# Fitting a minibinder to a PqqD family protein

The surface this binder covers has two distinct sides. On one, a small beta sheet presents exposed phenylalanines, bordered by polar and acidic residues. On the other, helices form a hydrophobic groove. Between them runs a strand edge whose backbone is open to hydrogen bonding. The target is a PqqD family protein from a Deltaproteobacteria bacterium, and the binder is a 63-residue miniprotein.

Target sequence: MDPTLMNRLKDIAVSESGFLFDPYSGSTFNTNDTGRLILQLLKEGKDIETIQSEIRNFFTITEEDIRSDIYEFINLLKEAELLPKSFLF

Starting binder: QPLSFSKRGAMQESPLDVDQVIEGARELLEELARDDRELYERIGDRIEEAIRFYARLRRRLAQ

Backbone model:
């Protein structure tokens, strides 16, 4: 992961209740427990394969269902300007 | 506890209720001060600024 992108992601904060704050824009959001987990793993610099594996261990669903849901969450982050539109694993 | 996770509601815009934003921001600030001191030091002032902004907005709406 790009070190500059990594630093920006590390500053995005989320509470245990799912309240999310972007210090760069001042925007606030809510997310569910799955979004919290994905965001935490992104902040740790995990790649898609690792994120998929950790979520699979928590859920009993197919790899393609998990991967599709991760990509949809990534797109939500891009729409919210929490990730650059150019972000790729 | 294996569940299919739902895509709906994974992330949403914050509520328009200024009281809920203030409460959420205070909760986040307390959690960071307790559990992630490094991030608290980096962004805590920005969270406090957001709280002050929404507190001023709440006062104006109460008039």
């Amino acid at each position: 992961m790009d070190p500059t992108l990594m630093n920006r992601l590390k500053d995005i904060a989320v509470s245990e209740s799912g309240f999310l704050f972007d210090p760069y824009s001042g925007s606030t959001f809510n997310t569910n427990d799955t979004g919290r987990l994905i965001l935490q793993l992104l902040k740790e610099g995990k790649d898609i394969e690792t994120i998929q594996s950790e979520i699979r261990n928590f859920f009993t669903i197919t790899e393609e269902d998990i991967r599709s849901d991760i990509y949809e969450f990534i797109n939500l982050l891009k729409e919210a300007e929490l990730l650059p539109k150019s972000f790729l694993f | 506890q294996p569940l299919s996770f739902s895509k709906r509601g994974a992330m949403q815009e914050s509520p328009l209720d200024v009281d809920q934003v203030i409460e959420g921001a205070r909760e986040l600030l307390e959690e960071l001060a307790r559990d992630d001191r490094e991030l608290y030091e980096r962004i805590g002032d920005r969270i406090e600024e957001a709280i002050r902004f929404y507190a001023r907005l709440r006062r104006r709406l109460a008039q």

At the start, the binder's two helices cover target F19 and F21. Its extended N-terminal segment follows the strand edge around target T28 and N30, placing binder F5 and M11 against the target's helices. Every structure here is a computed model, and every verdict on binding is a prediction, not a measurement. Each mutant is built on the best design so far and compared with it, and substitutions always refer to the binder.

## 1. Q1S/I47L

Binder Q1, at the tip of the chain, only grazes target F58, while I47 in the second helix rests on target F21. The mutant ranks higher and becomes the best design so far.

S1 makes no lasting contact, L47 stays on F21, and binder K7 loses its salt bridge to target D69. Leucine may fit the aromatic ring or the helix better than beta-branched isoleucine, but the contacts do not explain the gain or show which substitution supplies it.

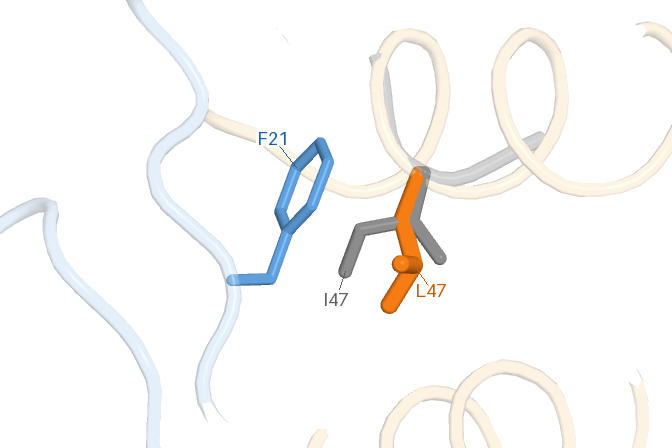
I47L beside target F21, with the old side chain in gray, the new one in orange and the target residue in blue. In every panel, a dashed line is a polar contact in that particular model; the discussion ignores those that don't recur across predictions.

## 2. E13L/L28F

Binder E13, in the extended segment, lies against target F29. L28, in the first helix, nestles among target A13, V14, S15 and F19. The predicted effect is strongly negative.

L13 reaches further, to target L76, L77 and L82, and F28 keeps the leucine's neighbors. However, the binder shifts and loses hydrogen bonds to target T31 and S17. The added hydrophobic bulk may come at the expense of the overall fit.

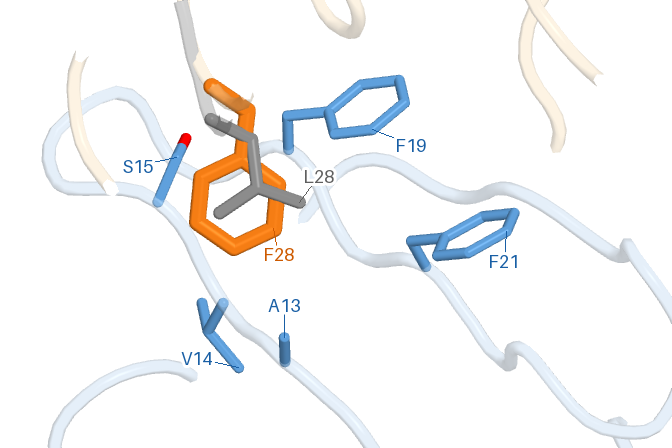
L28F with target A13, V14, S15, F19 and F21.

## 3. F5R/L39R

Binder F5 touches target T34, I38 and D69, and L39 in the second helix leans on target D11. This pair ranks lower.

R5 finds no stable partner, despite the acidic D69 nearby. R39 touches target K10 and D11 and hydrogen-bonds to the K10 backbone. Lost aromatic packing could contribute, as could placing a positive charge beside a lysine.

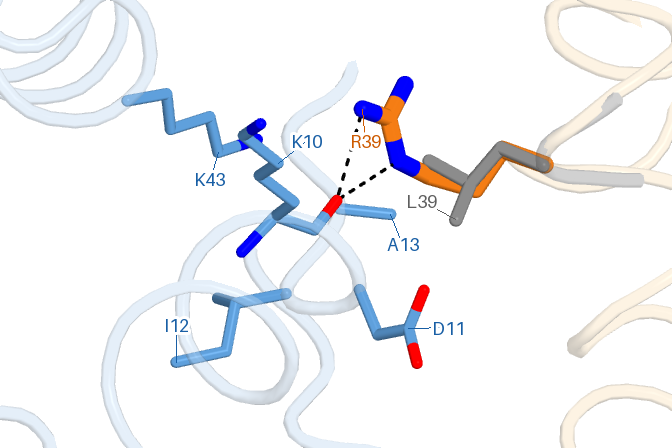
L39R with target K10, D11, I12, A13 and K43.

## 4. A10N/A25D

Binder A10 touches target F73 and bonds through its backbone to T31, while A25 in the first helix sits on target F19. The mutant ranks far lower.

In a shifted pose, N10 hydrogen-bonds to target S25 and S27, and binder F5 leaves target T34 and D69. D25 bonds to target T28 but remains against F19. Holding a carboxylate against a nonpolar ring is a plausible cost that the new hydrogen bonds fail to repay.

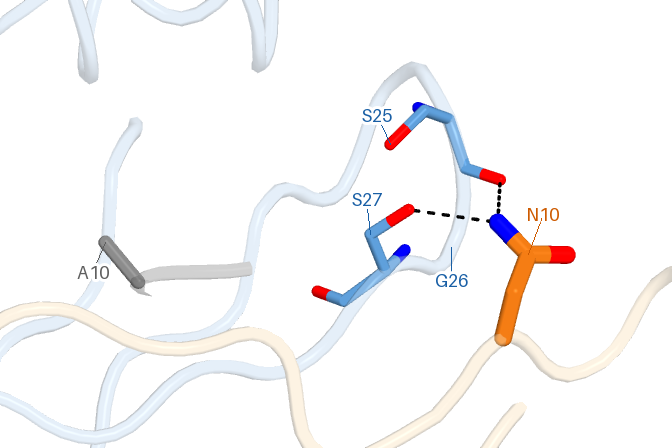
A10N near target S25, G26 and S27, with the old binder laid onto the new pose.

## 5. L3A/E31R

Near the N-terminus, binder L3 contacts target F59. E31, in the first helix, lies against target S15 and E16 and hydrogen-bonds to the E16 backbone, although this brings two negative charges close. The result is a large negative predicted effect.

A3 still reaches F59, while R31 trades the glutamate's contacts for a bond to the backbone of target V14. The original fit against this loop may be worth more than relief from charge repulsion, though the smaller residue at position 3 could also matter.

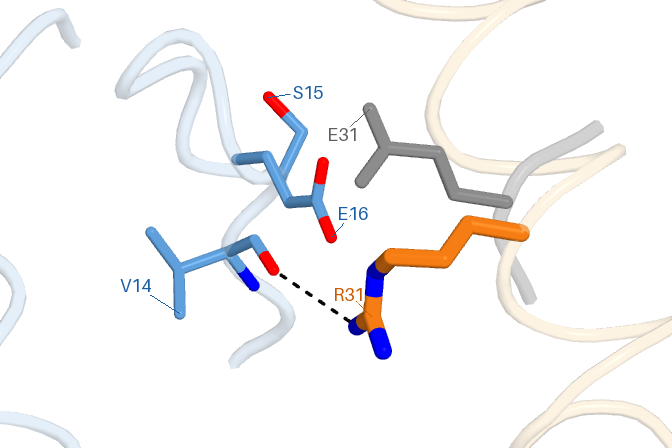
E31R with target V14, S15 and E16.

## 6. L3F/A25Y

Aromatic rings replace binder L3, which touches target F59, and binder A25, which touches target F19. The design ranks far lower.

F3 settles among the target's helices, meeting I38, I55, I70 and F73 among others, and Y25 spans target F19, F21 and T28. Meanwhile the pose moves, binder F5 loses target T34 and D69, and binder A10 loses its bond to T31. The larger rings seem to win their contacts by displacing existing ones.

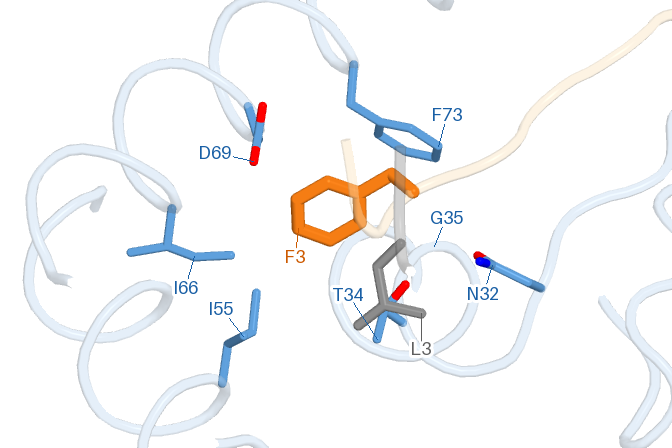
L3F among target T34, I55, I66, D69 and F73, with the old binder overlaid on the new pose.

## 7. E13H/R46I

Binder E13 rests on target F29. R46, in the second helix, lies across target F21 and P23 and hydrogen-bonds to the P23 backbone. The predicted effect is sharply negative.

The binder can no longer be placed reliably, so its new contacts are unknown. Isoleucine lacks arginine's reach and side-chain hydrogen bond donors, which may be part of the reason.

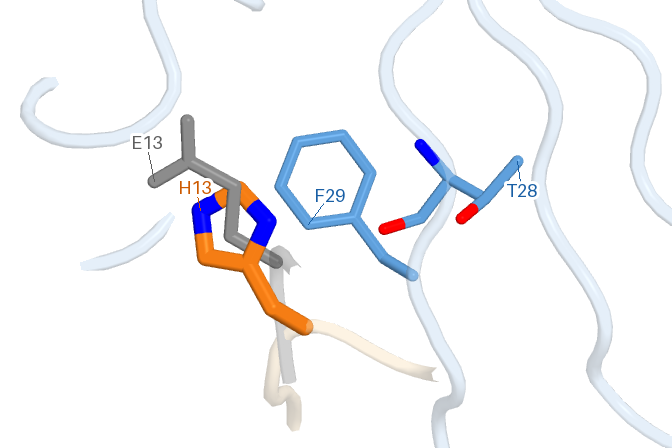
E13H with target T28 and F29.

## 8. L39R/L47W

Both positions are in the binder's second helix, where L39 meets target D11 and L47 meets target F21. This mutant ranks much lower.

Its position on the target is too uncertain to interpret. Tryptophan may be too large for the space over F21, but L39R also appears in the lower-ranking mutant 3 and may share the responsibility.

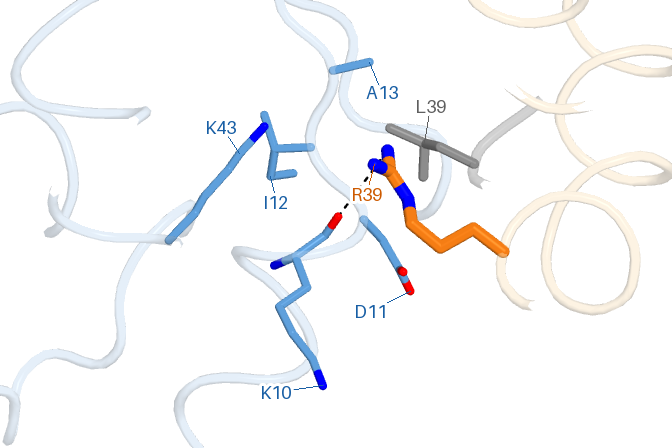
L39R near target K10, D11, I12, A13 and K43.

## 9. E31I/L47A

Binder E31 holds the target loop at S15 and E16, and binder L47 covers target F21. Together, the substitutions have a strongly negative predicted effect.

I31 only brushes E16, and its side chain cannot hydrogen-bond. A47 still touches F21, but binder R46 loses that ring and binder V21 loses target F19. Both helices probably sit less snugly.

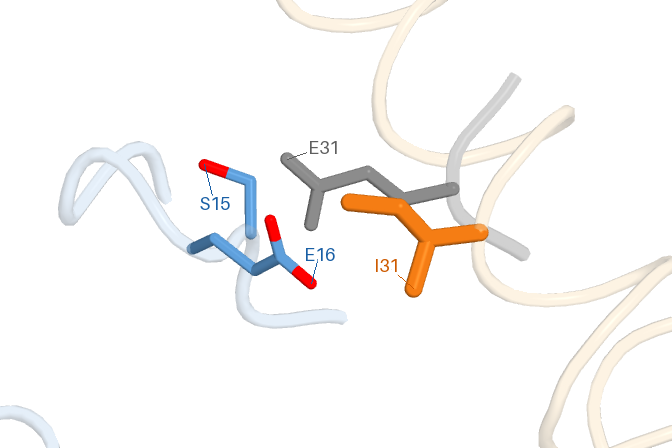
E31I beside target S15 and E16.

## 10. M11Q/R34K

Binder M11 occupies a hydrophobic patch formed by target F29, F73, L77 and L82. R34, in the first helix, hardly reaches target E16. The ranking is essentially unchanged, and neither substitution is kept.

Neither Q11 nor K34 holds a steady contact. The pose shifts, with binder P2 bonding to target N32 and binder L3 meeting target T34 and I38. These gains may offset the loss of methionine, suggesting that the extended segment can lie in more than one way.

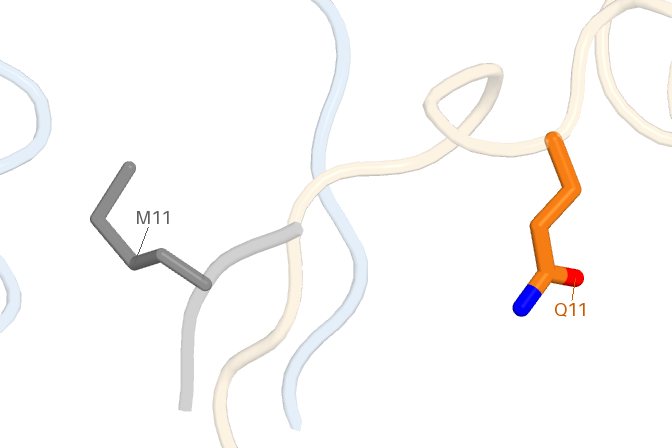
M11Q with the old binder laid onto the new pose and no target residue close enough to draw.

## 11. F5M/M11F

This mutant swaps two binder residues: F5, on target T34, I38 and D69, and M11, in the hydrophobic patch. The predicted effect is neutral, so the swap is not carried forward.

F11 covers more of the patch, adding target L76 and A80, while M5 retains only D69. A gain at one site may cancel a loss at the other, or both may matter little.

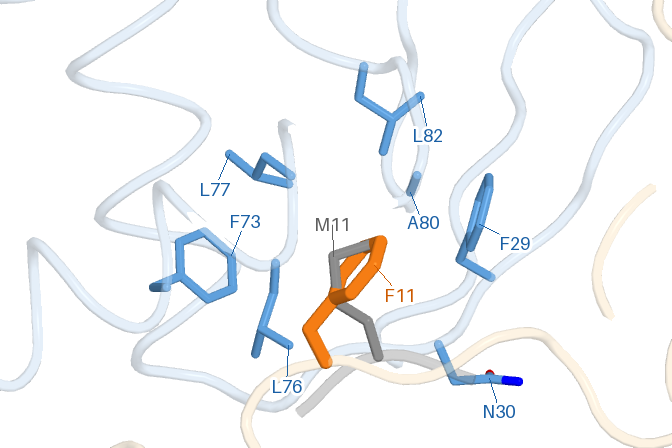
M11F with target F29, F73, L76, L77, A80 and L82.

## 12. F5K/M11Y

Here lysine replaces binder F5 beside target D69, and tyrosine replaces binder M11 on the patch around target F73. The mutant ranks about level with the best design so far, which stays in place.

Y11 touches target F29, F73 and L76, while K5 has no consistent partner. In this pose F5 appears dispensable, at least alongside Y11, which casts more suspicion on L39R in mutant 3.

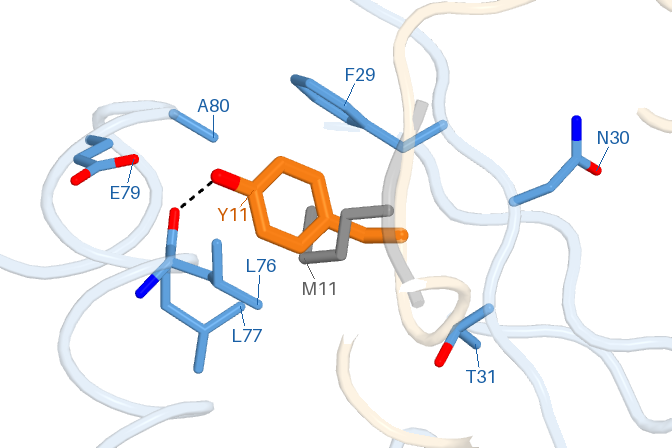
M11Y with target F29, N30, T31, L76, L77, E79 and A80.

## 13. K7L/M11N

Binder K7, in a short strand, has no steady contact at this stage, whereas M11 sits on target F29, F73, L77 and L82. The predicted effect is positive, making this the best design so far.

L7 takes over the patch, touching target F29, L76, L77 and L82, and N11 is left without a stable partner. The segment slides by four residues: binder R8 replaces Q12 in pairing with the backbone of target N30. At the tip, binder S1 now hydrogen-bonds to target D69, and P2 meets target I61 and E63.

The substitutions probably cooperate, one offering a new hydrophobic anchor as the other releases the old one. A polar residue at position 11 brings no gain in mutant 10, but K7L is not tested alone.

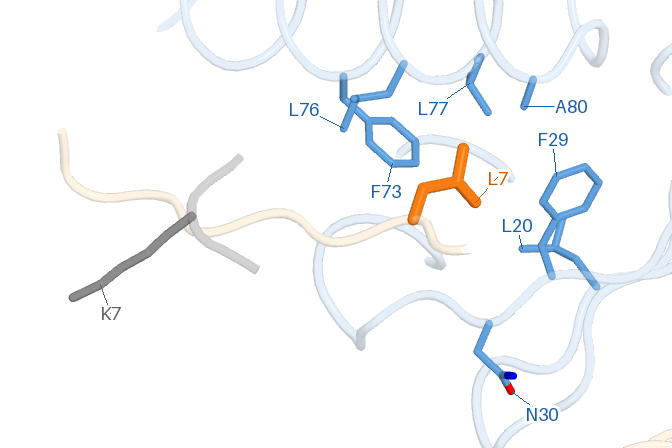
K7L among target L20, F29, F73, L76, L77 and A80, with the old binder overlaid on the new pose.

## 14. P2Y/G24I

In the new arrangement, binder P2 rests on target I61 and E63, and G24 in the first helix skims target F19. The mutant ranks lower.

I24 now presses against F19, but Y2 keeps only E63. Binder E27 loses its bond to target S17, and binder L28 loses target V14. Filling the space beside the glycine may nudge the helix away, and losing I61 may add to the cost.

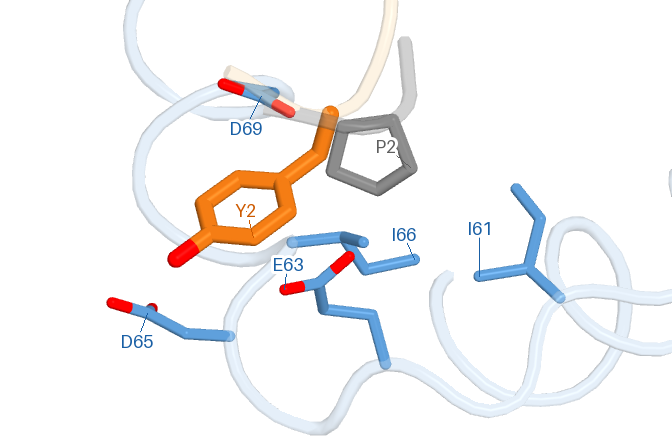
P2Y with target I61, E63, D65, I66 and D69.

## 15. L7F/I43L

Binder L7 sits on target F29, L76, L77 and L82, while I43 in the second helix touches target D11 and P23. The predicted effect is negative.

F7 adds target F73 and A80, and L43 keeps the same partners, so the contacts offer no clear explanation. Side-chain shape at either site may matter more than the area covered.

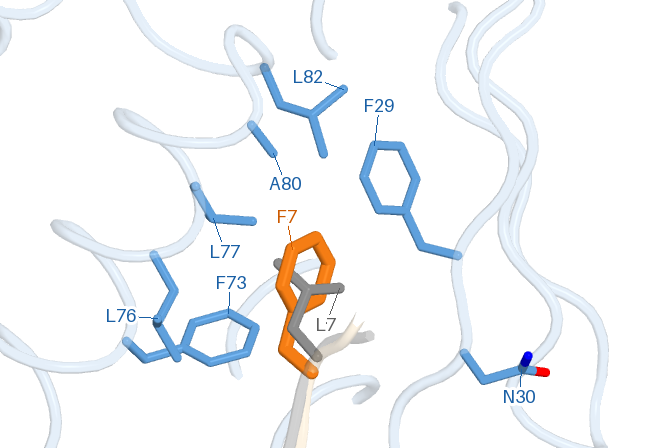
L7F with target F29, F73, L76, L77, A80 and L82.

## 16. E31R/L47Q

Binder E31 still bonds to the backbone of target E16, and binder L47 still lies on target F21. This combination ranks far lower.

R31 makes only glancing contact with target S15 and E16, and binder E27 loses its bond to S17. Q47 stays on F21 but brings a polar amide to a nonpolar surface. A looser hold on the loop and a poorer match to the ring are both plausible causes.

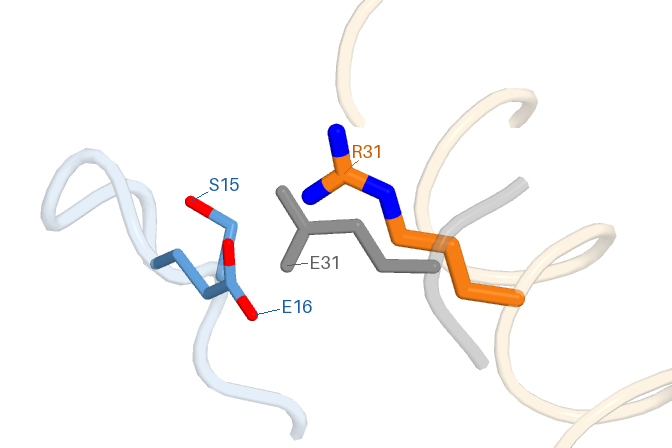
E31R beside target S15 and E16.

## The resulting design

The overall best is mutant 13, which carries Q1S/K7L/M11N/I47L. It ranks far higher than the starting binder, and its interface is predicted with confidence.

Final binder: SPLSFSLRGANQESPLDVDQVIEGARELLEELARDDRELYERIGDRLEEAIRFYARLRRRLAQ

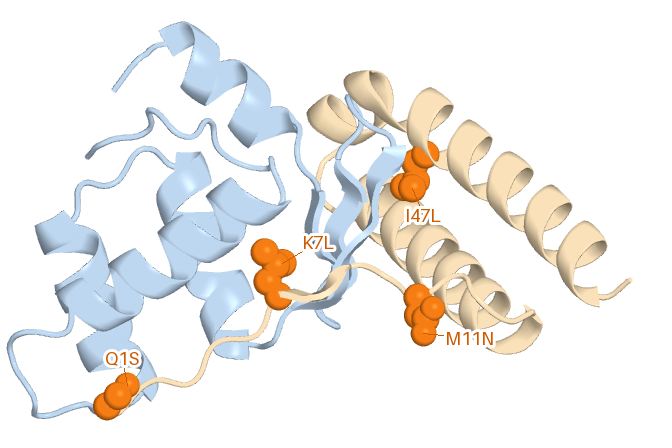
The whole final complex, with the target in pale blue, the binder in pale orange and the side chains that differ from the start as orange spheres.

## What this target wants from a binder

Along the groove, the predictions favor an extended chain with alternating hydrophobic side chains. Binder L3 and F5 lie around target T34 and D69, and L7 anchors on target F29, L76, L77 and L82, with a polar residue at binder position 11. The backbones of binder S4, S6, R8 and A10 fasten this segment to the target between T28 and T34.

Over the sheet, they favor small or medium nonpolar residues: binder V21, A25 and L28 on target F19, L47 and A50 on target F21, and L39 and I43 by target D11. Polar residues line the rim, where binder E27 bonds to target S17, R42 forms a salt bridge with target D11, and R46 stretches across target F21 and P23. Glutamate looks worth keeping at binder position 31 despite the nearby target E16, since every mutant that replaces it ranks far lower.

Because the substitutions come in pairs, warnings about single positions remain inferences. The predictions disfavor designs with extra bulk at binder positions 24, 25 or 28, a charge at 25, arginine at 39, or a tiny, polar or very large residue at 47. Above all, they favor side chains that fit while preserving the hydrogen bonds along the target's strand edge and loop, over larger ones that simply touch more of it.